# Refining a nanobody against the protease Prp

The target is the ribosomal processing cysteine protease Prp: MIQATFIRRKGILESVELTGHAGSGEYGFDIVCAAVSTLSMNLVNALEVLADCTVSLQMDEFDGGYMKIDLSYITNKSDEKVQLLFEAFLLGITNLAENSPEFVTAKIMTQ

The starting binder is a 126-residue nanobody: EVQLLESGGGLVQAGDSLRLSCAASGRTLRYYVVGWFRQAPGKEREFVAAIGLFGGSTYYADSVKGRFTISRDNAKNTVYLQMNSLKPEDTAIYYCAAINDIKDDDFSSESQYQYWGQGTQVTVSS

In silico complex, binder last:
């Protein structure tokens, strides 16, 4: 099961933590894992290249996969471009969770 | 955990060029901010240059702007520091360092860097 947990503070998306997206050899699940990984790396790359936003990226590909993308300490996190890119990622993950509920859950923690 | 190894140091003449390499093992460097620091004899270690994730934004100390270029080759898991127009005051041990848990977006801050190489000596004679 892939779990995505977003943190939104005062209307600003600040982080996402992803677990369980390492491939298992199971058909269907591995396709969804690849989709999550691709969307996540696209977010990081787009933030760096298109929005001049270097994020904190923590990854561990062992034991089911782990990734945390974190803007909490980033000066330009509230820039329109930064939030648009992050909201597009949230939309993509939410759509995956709706279409593949057996493989993906998504949660937004508002603080 | 990422392990860093610098190479490419040596003795050169003022005006020469030299390219340092920071090769990584254990983890891919594309997910890290990578910085170069240097320490001259009797001085504190100082920031030289840094490069963002995936070869993104670059940052330079004023003393090296226009002369030094930081770059990355993600296929080789290596970051380079191209040093042109070298001066005797560039003489130092050069250290490669990396961050993946960013707590401040001032990448010139040495205290943020979690992983360090052992250093490579650069000596520029007049």
């Amino acid at each position: 099961m892939i779990q995505a947990t977003f943190i939104r503070r005062k209307g600003i998306l600040e982080s996402v933590e992803l677990t369980g997206h390492a491939g298992s050899g199971e058909y269907g699940f591995d396709i969804v894992c690849a989709a999550v990984s691709t969307l996540s790396m696209n977010l990081v790359n787009a933030l760096e290249v298109l929005a001049d936003c270097t994020v904190s990226l923590q990854m561990d590909e062992f034991d089911g996969g782990y990734m945390k993308i974190d803007l909490s300490y980033i000066t330009n996190k509230s820039d329109e471009k930064v939030q648009l890119l992050f909201e597009a990622f949230l939309l993509g993950i939410t759509n995956l969770a709706e279409n593949s509920p057996e493989f993906v859950t998504a949660k937004i923690m508002t603080q | 955990e990422v392990q860093l190894l610098e190479s490419g140091g040596g003795l050169v003449q003022a005006g020469d060029s030299l390219r340092l390499s920071c090769a990584a093992s254990g983890r891919t460097l594309r997910y890290y901010v990578v910085g170069w620091f240097r320490q001259a004899p009797g001085k504190e270690r100082e920031f030289v240059a840094a490069i963002g994730l995936f070869g993104g934004s670059t940052y330079y100390a004023d003393s090296v702007k226009g002369r030094f270029t930081i770059s990355r080759d993600n296929a080789k898991n290596t970051v380079y520091l191209q040093m042109n127009s070298l001066k005797p005051e560039d003489t130092a041990i050069y250290y490669c360092a990396a961050i993946n848990d960013i707590k401040d977006d001032d990448f010139s801050s040495e205290s943020q860097y979690q992983y360090w190489g052992q250093g490579t000596q650069v000596t520029v004679s007049s």

Numbering runs sequentially along each chain, with no antibody scheme. Every structure and binding effect here is computed rather than measured.

The site spans a Prp helix carrying Met41, Val44, Asn45 and Glu48, a strand from Ser56 to Met59, and nearby loops. The binder's CDR1 and CDR2 meet the helix and strand, while CDR3 reaches the strand and loops. Each variant is compared with the reference, the best design so far.

## 1. Y31E, S57N, D101Y

The variant with Y31E, S57N and D101Y underperforms the starting design by far in silico. In the reference, binder Tyr31 rests on Prp's Met41, Leu57 and Met59, Ser57 hydrogen-bonds to Glu48 and Asp52, and Asp101 bonds to Gln58. No reliable pose emerges. A charge on Tyr31's hydrophobic patch may be costly, but the substitutions cannot be separated.

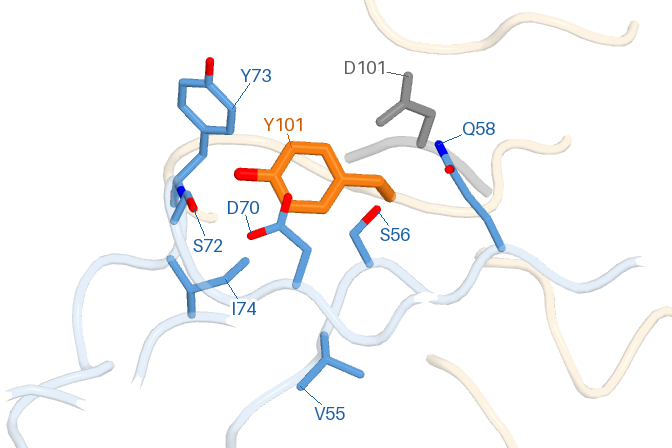
D101Y overlaid on the reference pose near Prp's Ser56, Gln58 and Tyr73, with the old side chain gray, the new orange and target residues blue. In every panel, a dashed line is a polar contact in that particular model; the text counts only contacts that most of the models share.

## 2. G56A, S57I

Together, G56A and S57I roughly match the reference in silico, and neither is kept. Binder Ala56 adds a backbone hydrogen bond to Prp's Glu48 and packs against Glu48 and Val49. Ile57 trades serine's hydrogen bonds for packing on the target's Glu48, Asp52 and Cys53. The neighboring CDR2 backbone also engages Glu48 more fully, but binder Tyr31 loses Met41, so gains and losses may cancel.

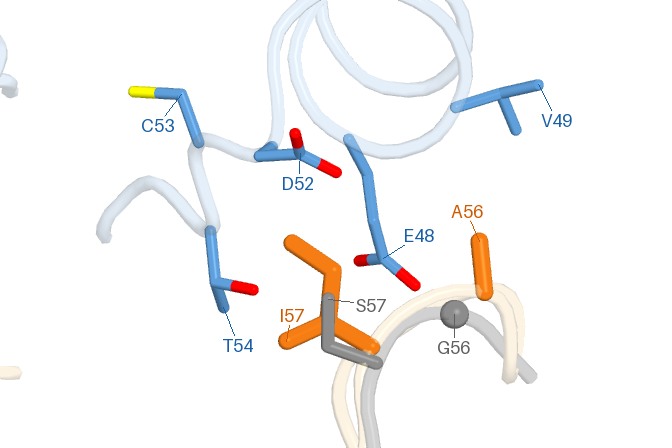
S57I and G56A beside Prp's Glu48, Val49, Asp52 and Cys53.

## 3. L53I, F107T

Pairing L53I with F107T underperforms severely in silico. Binder Leu53 normally touches Prp's Val55 and bonds to Glu48 through its backbone, while Phe107 covers Thr54. The variant's placement is uncertain. Isoleucine branches closer to the backbone and threonine offers much less surface than phenylalanine, so either could spoil the fit.

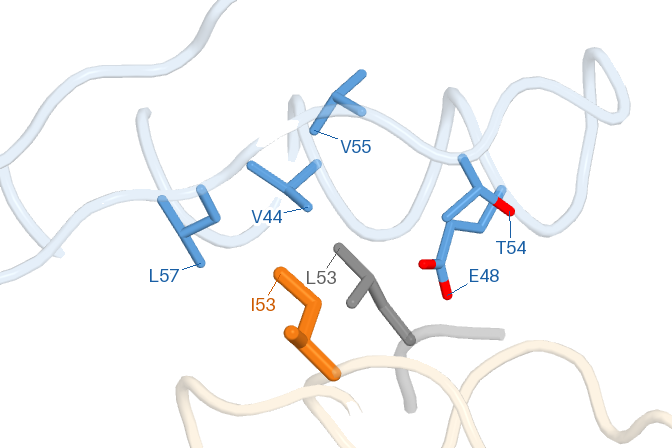
L53I near Prp's Glu48, Val55 and Leu57.

## 4. G52S, I102V

With G52S and I102V, the design falls far below the reference in silico. Binder Gly52 only grazes Prp's Glu48 and Thr54, whereas Ile102 packs against Ser56 and bonds to it through the backbone. Serine adds bulk and valine removes a carbon, but without a dependable pose neither can be singled out.

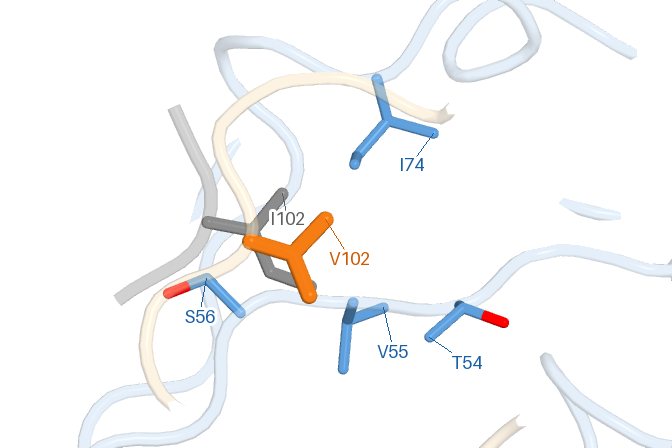
I102V beside Prp's Thr54, Val55, Ser56 and Ile74.

## 5. S57E, D101N

S57E plus D101N underperforms by a wide margin in silico, and no convincing complex forms. Glutamate at binder position 57 would face Prp's acidic Glu48 and Asp52, suggesting repulsion. Asparagine at 101 also removes the charge from the binder's contact with Gln58.

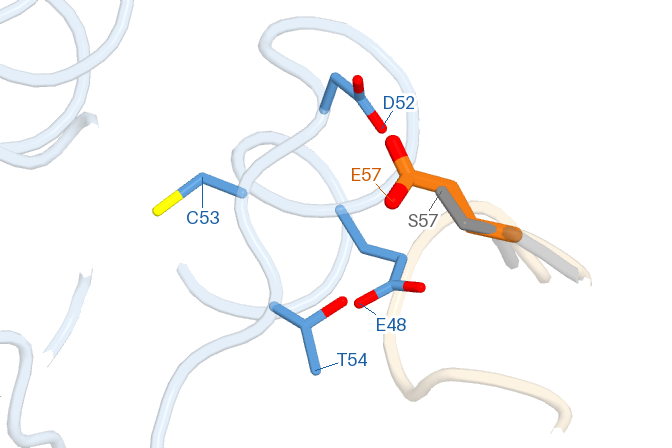
S57E overlaid on the reference pose near Prp's Glu48 and Asp52.

## 6. N100Q, D105N

Combining N100Q and D105N plainly underperforms in silico. Binder Gln100 loses the backbone bond that Asn100 makes to Prp's Ser56. Asn105 abandons aspartate's packing on Ile74 and Thr75 and its hydrogen bonds to Thr75, settling by the target's Cys53 and Thr54. Binder Asp101 also loses its bond to Gln58. These modest chemical changes appear to shift CDR3 into a poorer position.

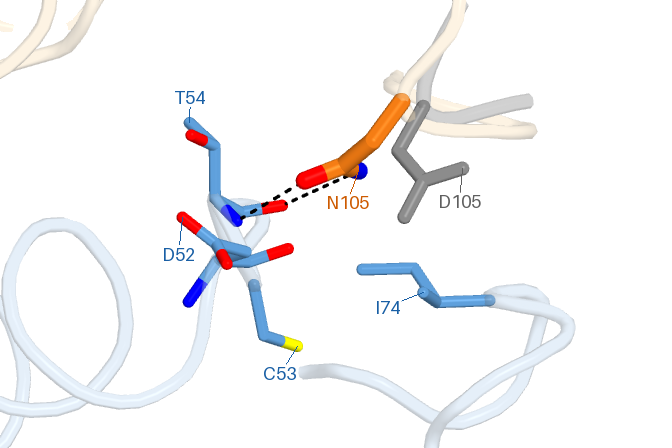
D105N near Prp's Cys53, Thr54 and Ile74, with the old binder overlaid on the new pose.

## 7. S57L, D105G

For S57L with D105G, the result in silico is a steep decline, with no trustworthy pose. Leucine lacks the hydroxyl that binder Ser57 offers Prp's Asp52. Glycine removes the side chain facing the target's Ile74 and Thr75 and may also loosen CDR3.

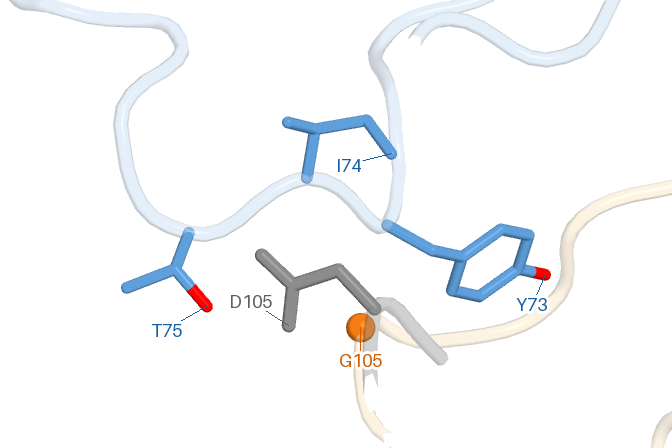
D105G overlaid on the reference pose by Prp's Tyr73, Ile74 and Thr75.

## 8. N100I, I102L

The N100I and I102L variant underperforms heavily in silico and cannot be placed reliably. Both binder positions make backbone bonds to Prp's Ser56 in the reference. Such bonds depend on loop shape, which altered side-chain branching could disturb.

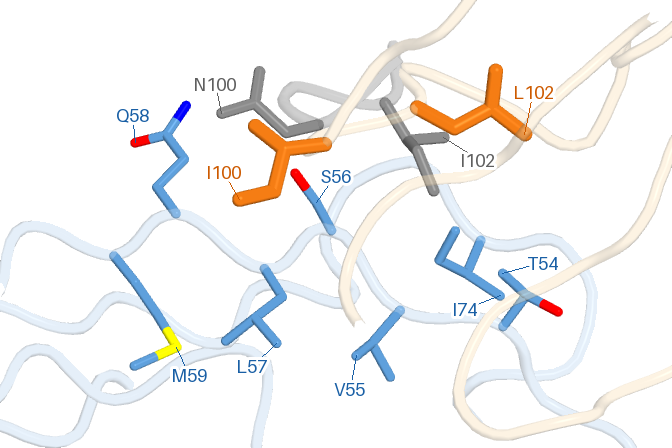
I102L and N100I overlaid on the reference pose along Prp's Thr54 to Met59.

## 9. Y31M, D101G

Introducing Y31M and D101G leaves the design far behind in silico, its pose unresolved. Methionine is hydrophobic, but lacks the flat ring that binder Tyr31 lays on Prp's Met41, Leu57 and Met59. Glycine simultaneously removes the side chain contacting the target's Gln58. Either loss could matter.

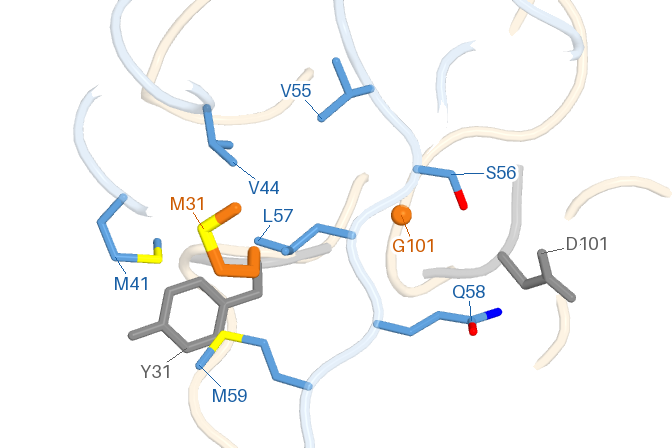
Y31M and D101G overlaid on the reference pose near Prp's Met41, Leu57, Gln58 and Met59.

## 10. R27I, G56A, S109T

The variant carrying R27I, G56A and S109T outperforms in silico and becomes the reference. As in variant 2, binder Ala56 packs against Prp's Glu48 and Val49, and the backbones of residues 54 to 56 gain bonds to Glu48. This time binder Tyr31 retains Met41.

Ile27 gives up arginine's glancing contact with the target's Asp60, and neither it nor Thr109 touches Prp consistently. Alanine's methyl group plausibly settles the CDR2 turn, though indirect help from the other substitutions remains possible.

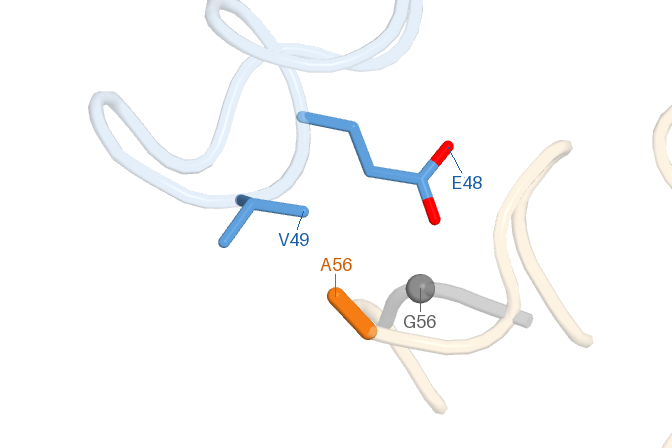
G56A against Prp's Glu48 and Val49.

## 11. Y31F, N100Q, D104G

Y31F, N100Q and D104G together underperform the new reference greatly in silico, yielding no credible pose. Phenylalanine keeps the ring of binder Tyr31 but drops its hydroxyl. Glutamine lengthens binder Asn100, which now bonds to Prp's Ser56 and Leu57. Asp104 only brushes the target's Tyr73, though glycine there could make CDR3 more flexible.

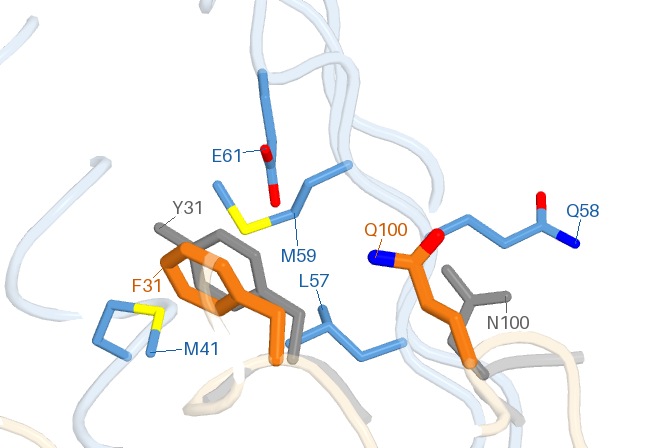
Y31F and N100Q near Prp's Met41, Leu57, Met59 and Glu61.

## 12. G52S, I99L

Adding G52S and I99L outperforms in silico, and both carry forward. Binder Ser52 hydrogen-bonds to Prp's Glu48 and packs against Glu48 and Thr54, filling space that glycine leaves open. Leu99 has no lasting target contact, but CDR3 rearranges. Binder Ile102 gains packing on Prp's Thr54, Val55 and Ile74, while Asn100 and Asp101 lose their hydrogen bonds to the strand.

Serine is therefore acceptable here, which suggests that variant 4 suffers from I102V or from its different background.

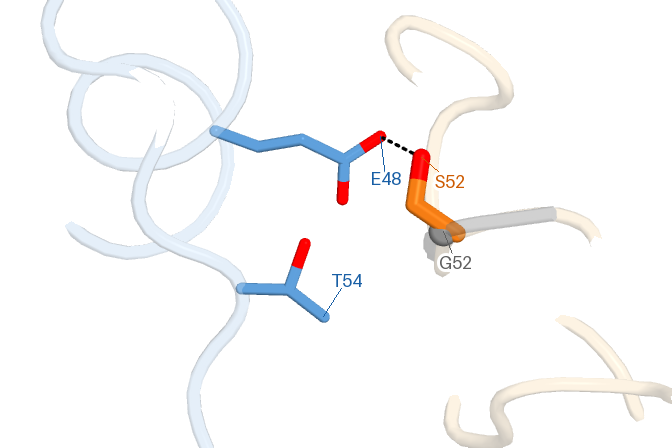
G52S between Prp's Glu48 and Thr54.

## 13. Y31L, G55A

With Y31L and G55A, the variant underperforms sharply in silico and has no well-defined pose. Leucine removes the binder's aromatic ring from Prp's Met41, Leu57 and Met59. Binder Gly55 bonds to Glu48 through its backbone and may need a conformation that alanine adopts poorly.

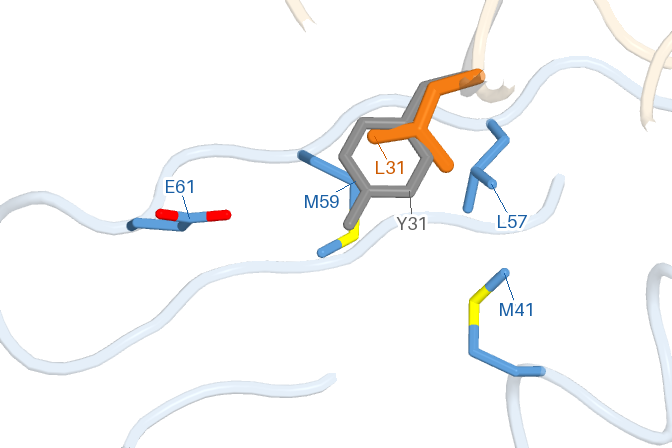
Y31L overlaid on the reference pose near Prp's Met41, Leu57 and Met59.

## 14. R30Q, F54Y

A large drop in silico follows R30Q and F54Y, and the pose is uncertain. Binder Arg30 scarcely reaches Prp's Met41, but Phe54 nestles against Met41, Val44, Asn45 and Glu48. Tyrosine's hydroxyl might crowd this helix face or be buried without a partner, although R30Q is not excluded as a cause.

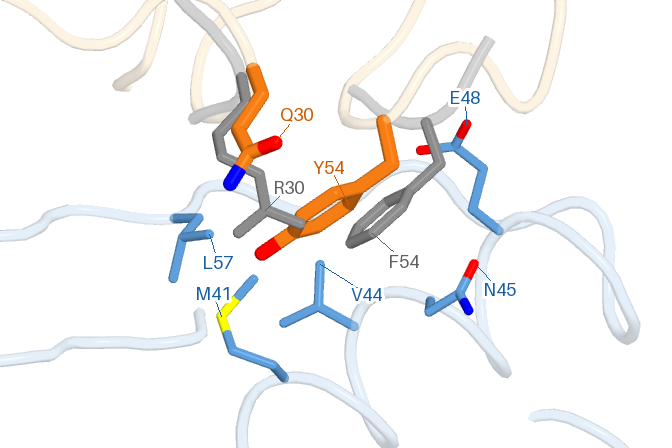
F54Y and R30Q overlaid on the reference pose by Prp's Met41, Val44, Asn45 and Glu48.

## 15. A56F, I102Y

The pair A56F and I102Y underperforms drastically in silico, with no secure placement. Binder Ala56 already fits against Prp's Glu48 and Val49, and Ile102 against Thr54, Val55 and Ile74. Aromatic rings may be too large for one or both spaces.

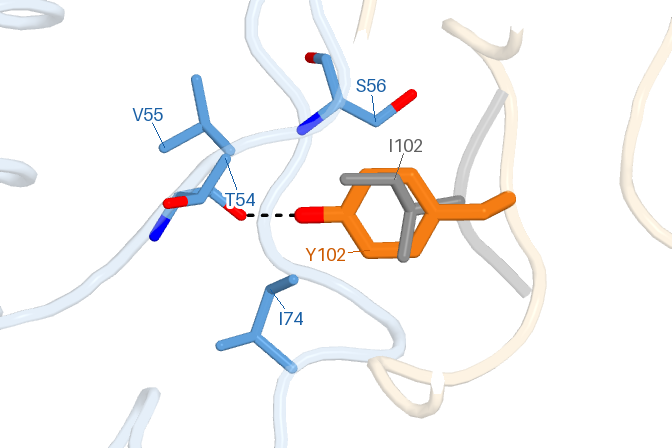
I102Y beside Prp's Thr54, Val55, Ser56 and Ile74.

## 16. S57I, S111E

S57I with S111E outperforms in silico, giving a new reference. Binder Ile57 exchanges serine's bond to Prp's Asp52 for packing on Glu48, Asp52 and Cys53, as even acidic residues offer some nonpolar surface. Binder Tyr59 gains a hydrogen bond to Thr54 and Asp101 packs on Gln58, while Ile102 leaves Thr54.

Glu111 makes no stable contact with Prp. Since S57I also appears in the level result of variant 2, any benefit may depend on the reshaped CDR2 or on S111E.

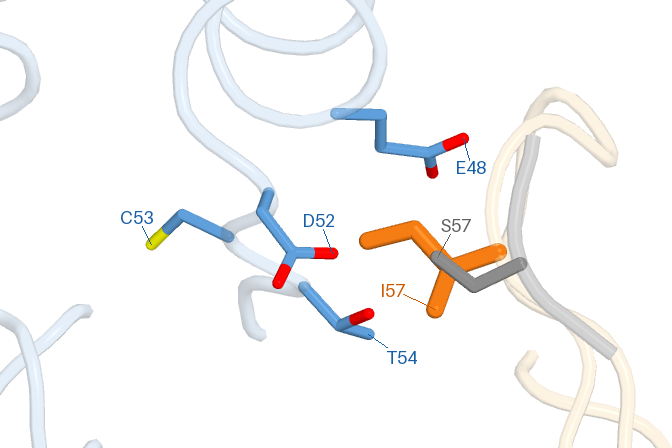
S57I against Prp's Glu48, Asp52 and Cys53.

## 17. S52I, L53V, Y59N

Combined, S52I, L53V and Y59N underperform by far in silico, without a reliable pose. Isoleucine removes the hydroxyl that binder Ser52 presents to Prp's Glu48. Valine shortens the binder's reach toward Leu57, and asparagine may be too short to keep Tyr59's bond to Thr54.

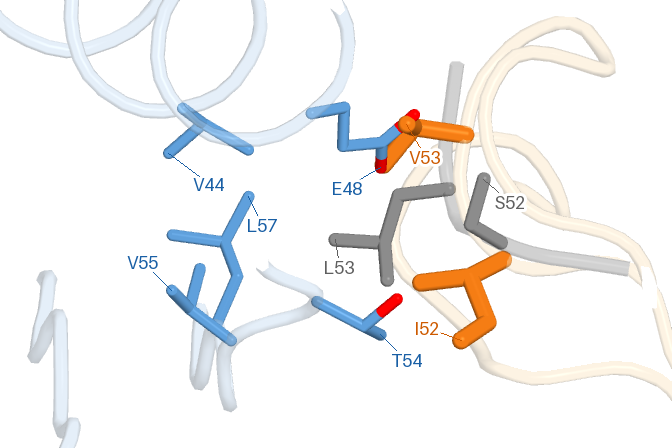
L53V and S52I overlaid on the reference pose near Prp's Glu48, Thr54 and Leu57.

## What Prp wants from a binder

The best design is variant 16, carrying R27I, G52S, G56A, S57I, I99L, S109T and S111E. It far outperforms the starting nanobody in silico, with a confidently predicted interface.

Its sequence is: EVQLLESGGGLVQAGDSLRLSCAASGITLRYYVVGWFRQAPGKEREFVAAISLFGAITYYADSVKGRFTISRDNAKNTVYLQMNSLKPEDTAIYYCAALNDIKDDDFSTEEQYQYWGQGTQVTVSS

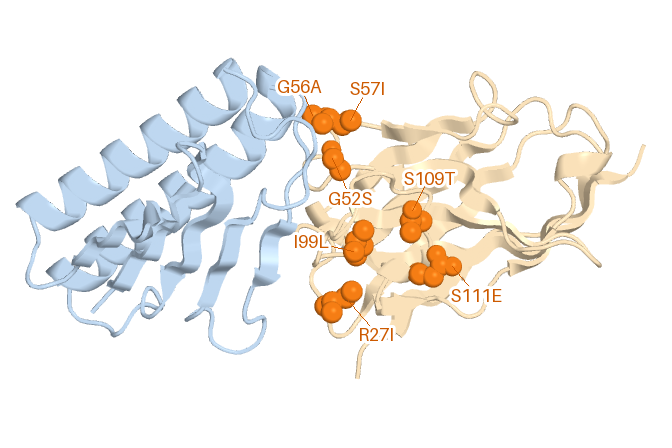
The final complex, with Prp pale blue, the binder pale orange and side chains that differ from the start as orange spheres.

The predictions favor a CDR2 that wraps Prp's Glu48 with backbone hydrogen bonds from binder residues 53 to 56. This goes with a small hydroxyl side chain at 52, leucine at 53, glycine at 55 and alanine at 56. Binder Phe54 covers the helix, Ile57 packs by the target's Asp52 and Cys53, and Tyr59 bonds to Thr54.

In CDR1, they favor keeping Tyr31, which ends up against Prp's Leu57, Met59 and Glu61, with binder Thr28 bonding to Glu61. In CDR3, they favor Asp101 against the target's Gln58, Ile102 against Val55, Ser56 and Ile74, Lys103 against Tyr73, Asp105 bonded to Thr75, and aromatic Phe107 over Thr54.

They disfavor variants that replace binder Tyr31, Leu53, Asp101, Ile102 or Asp105, even conservatively, or that add negative charge at 57 or a ring at 56. Because substitutions always come in groups, these preferences are inferences from combinations.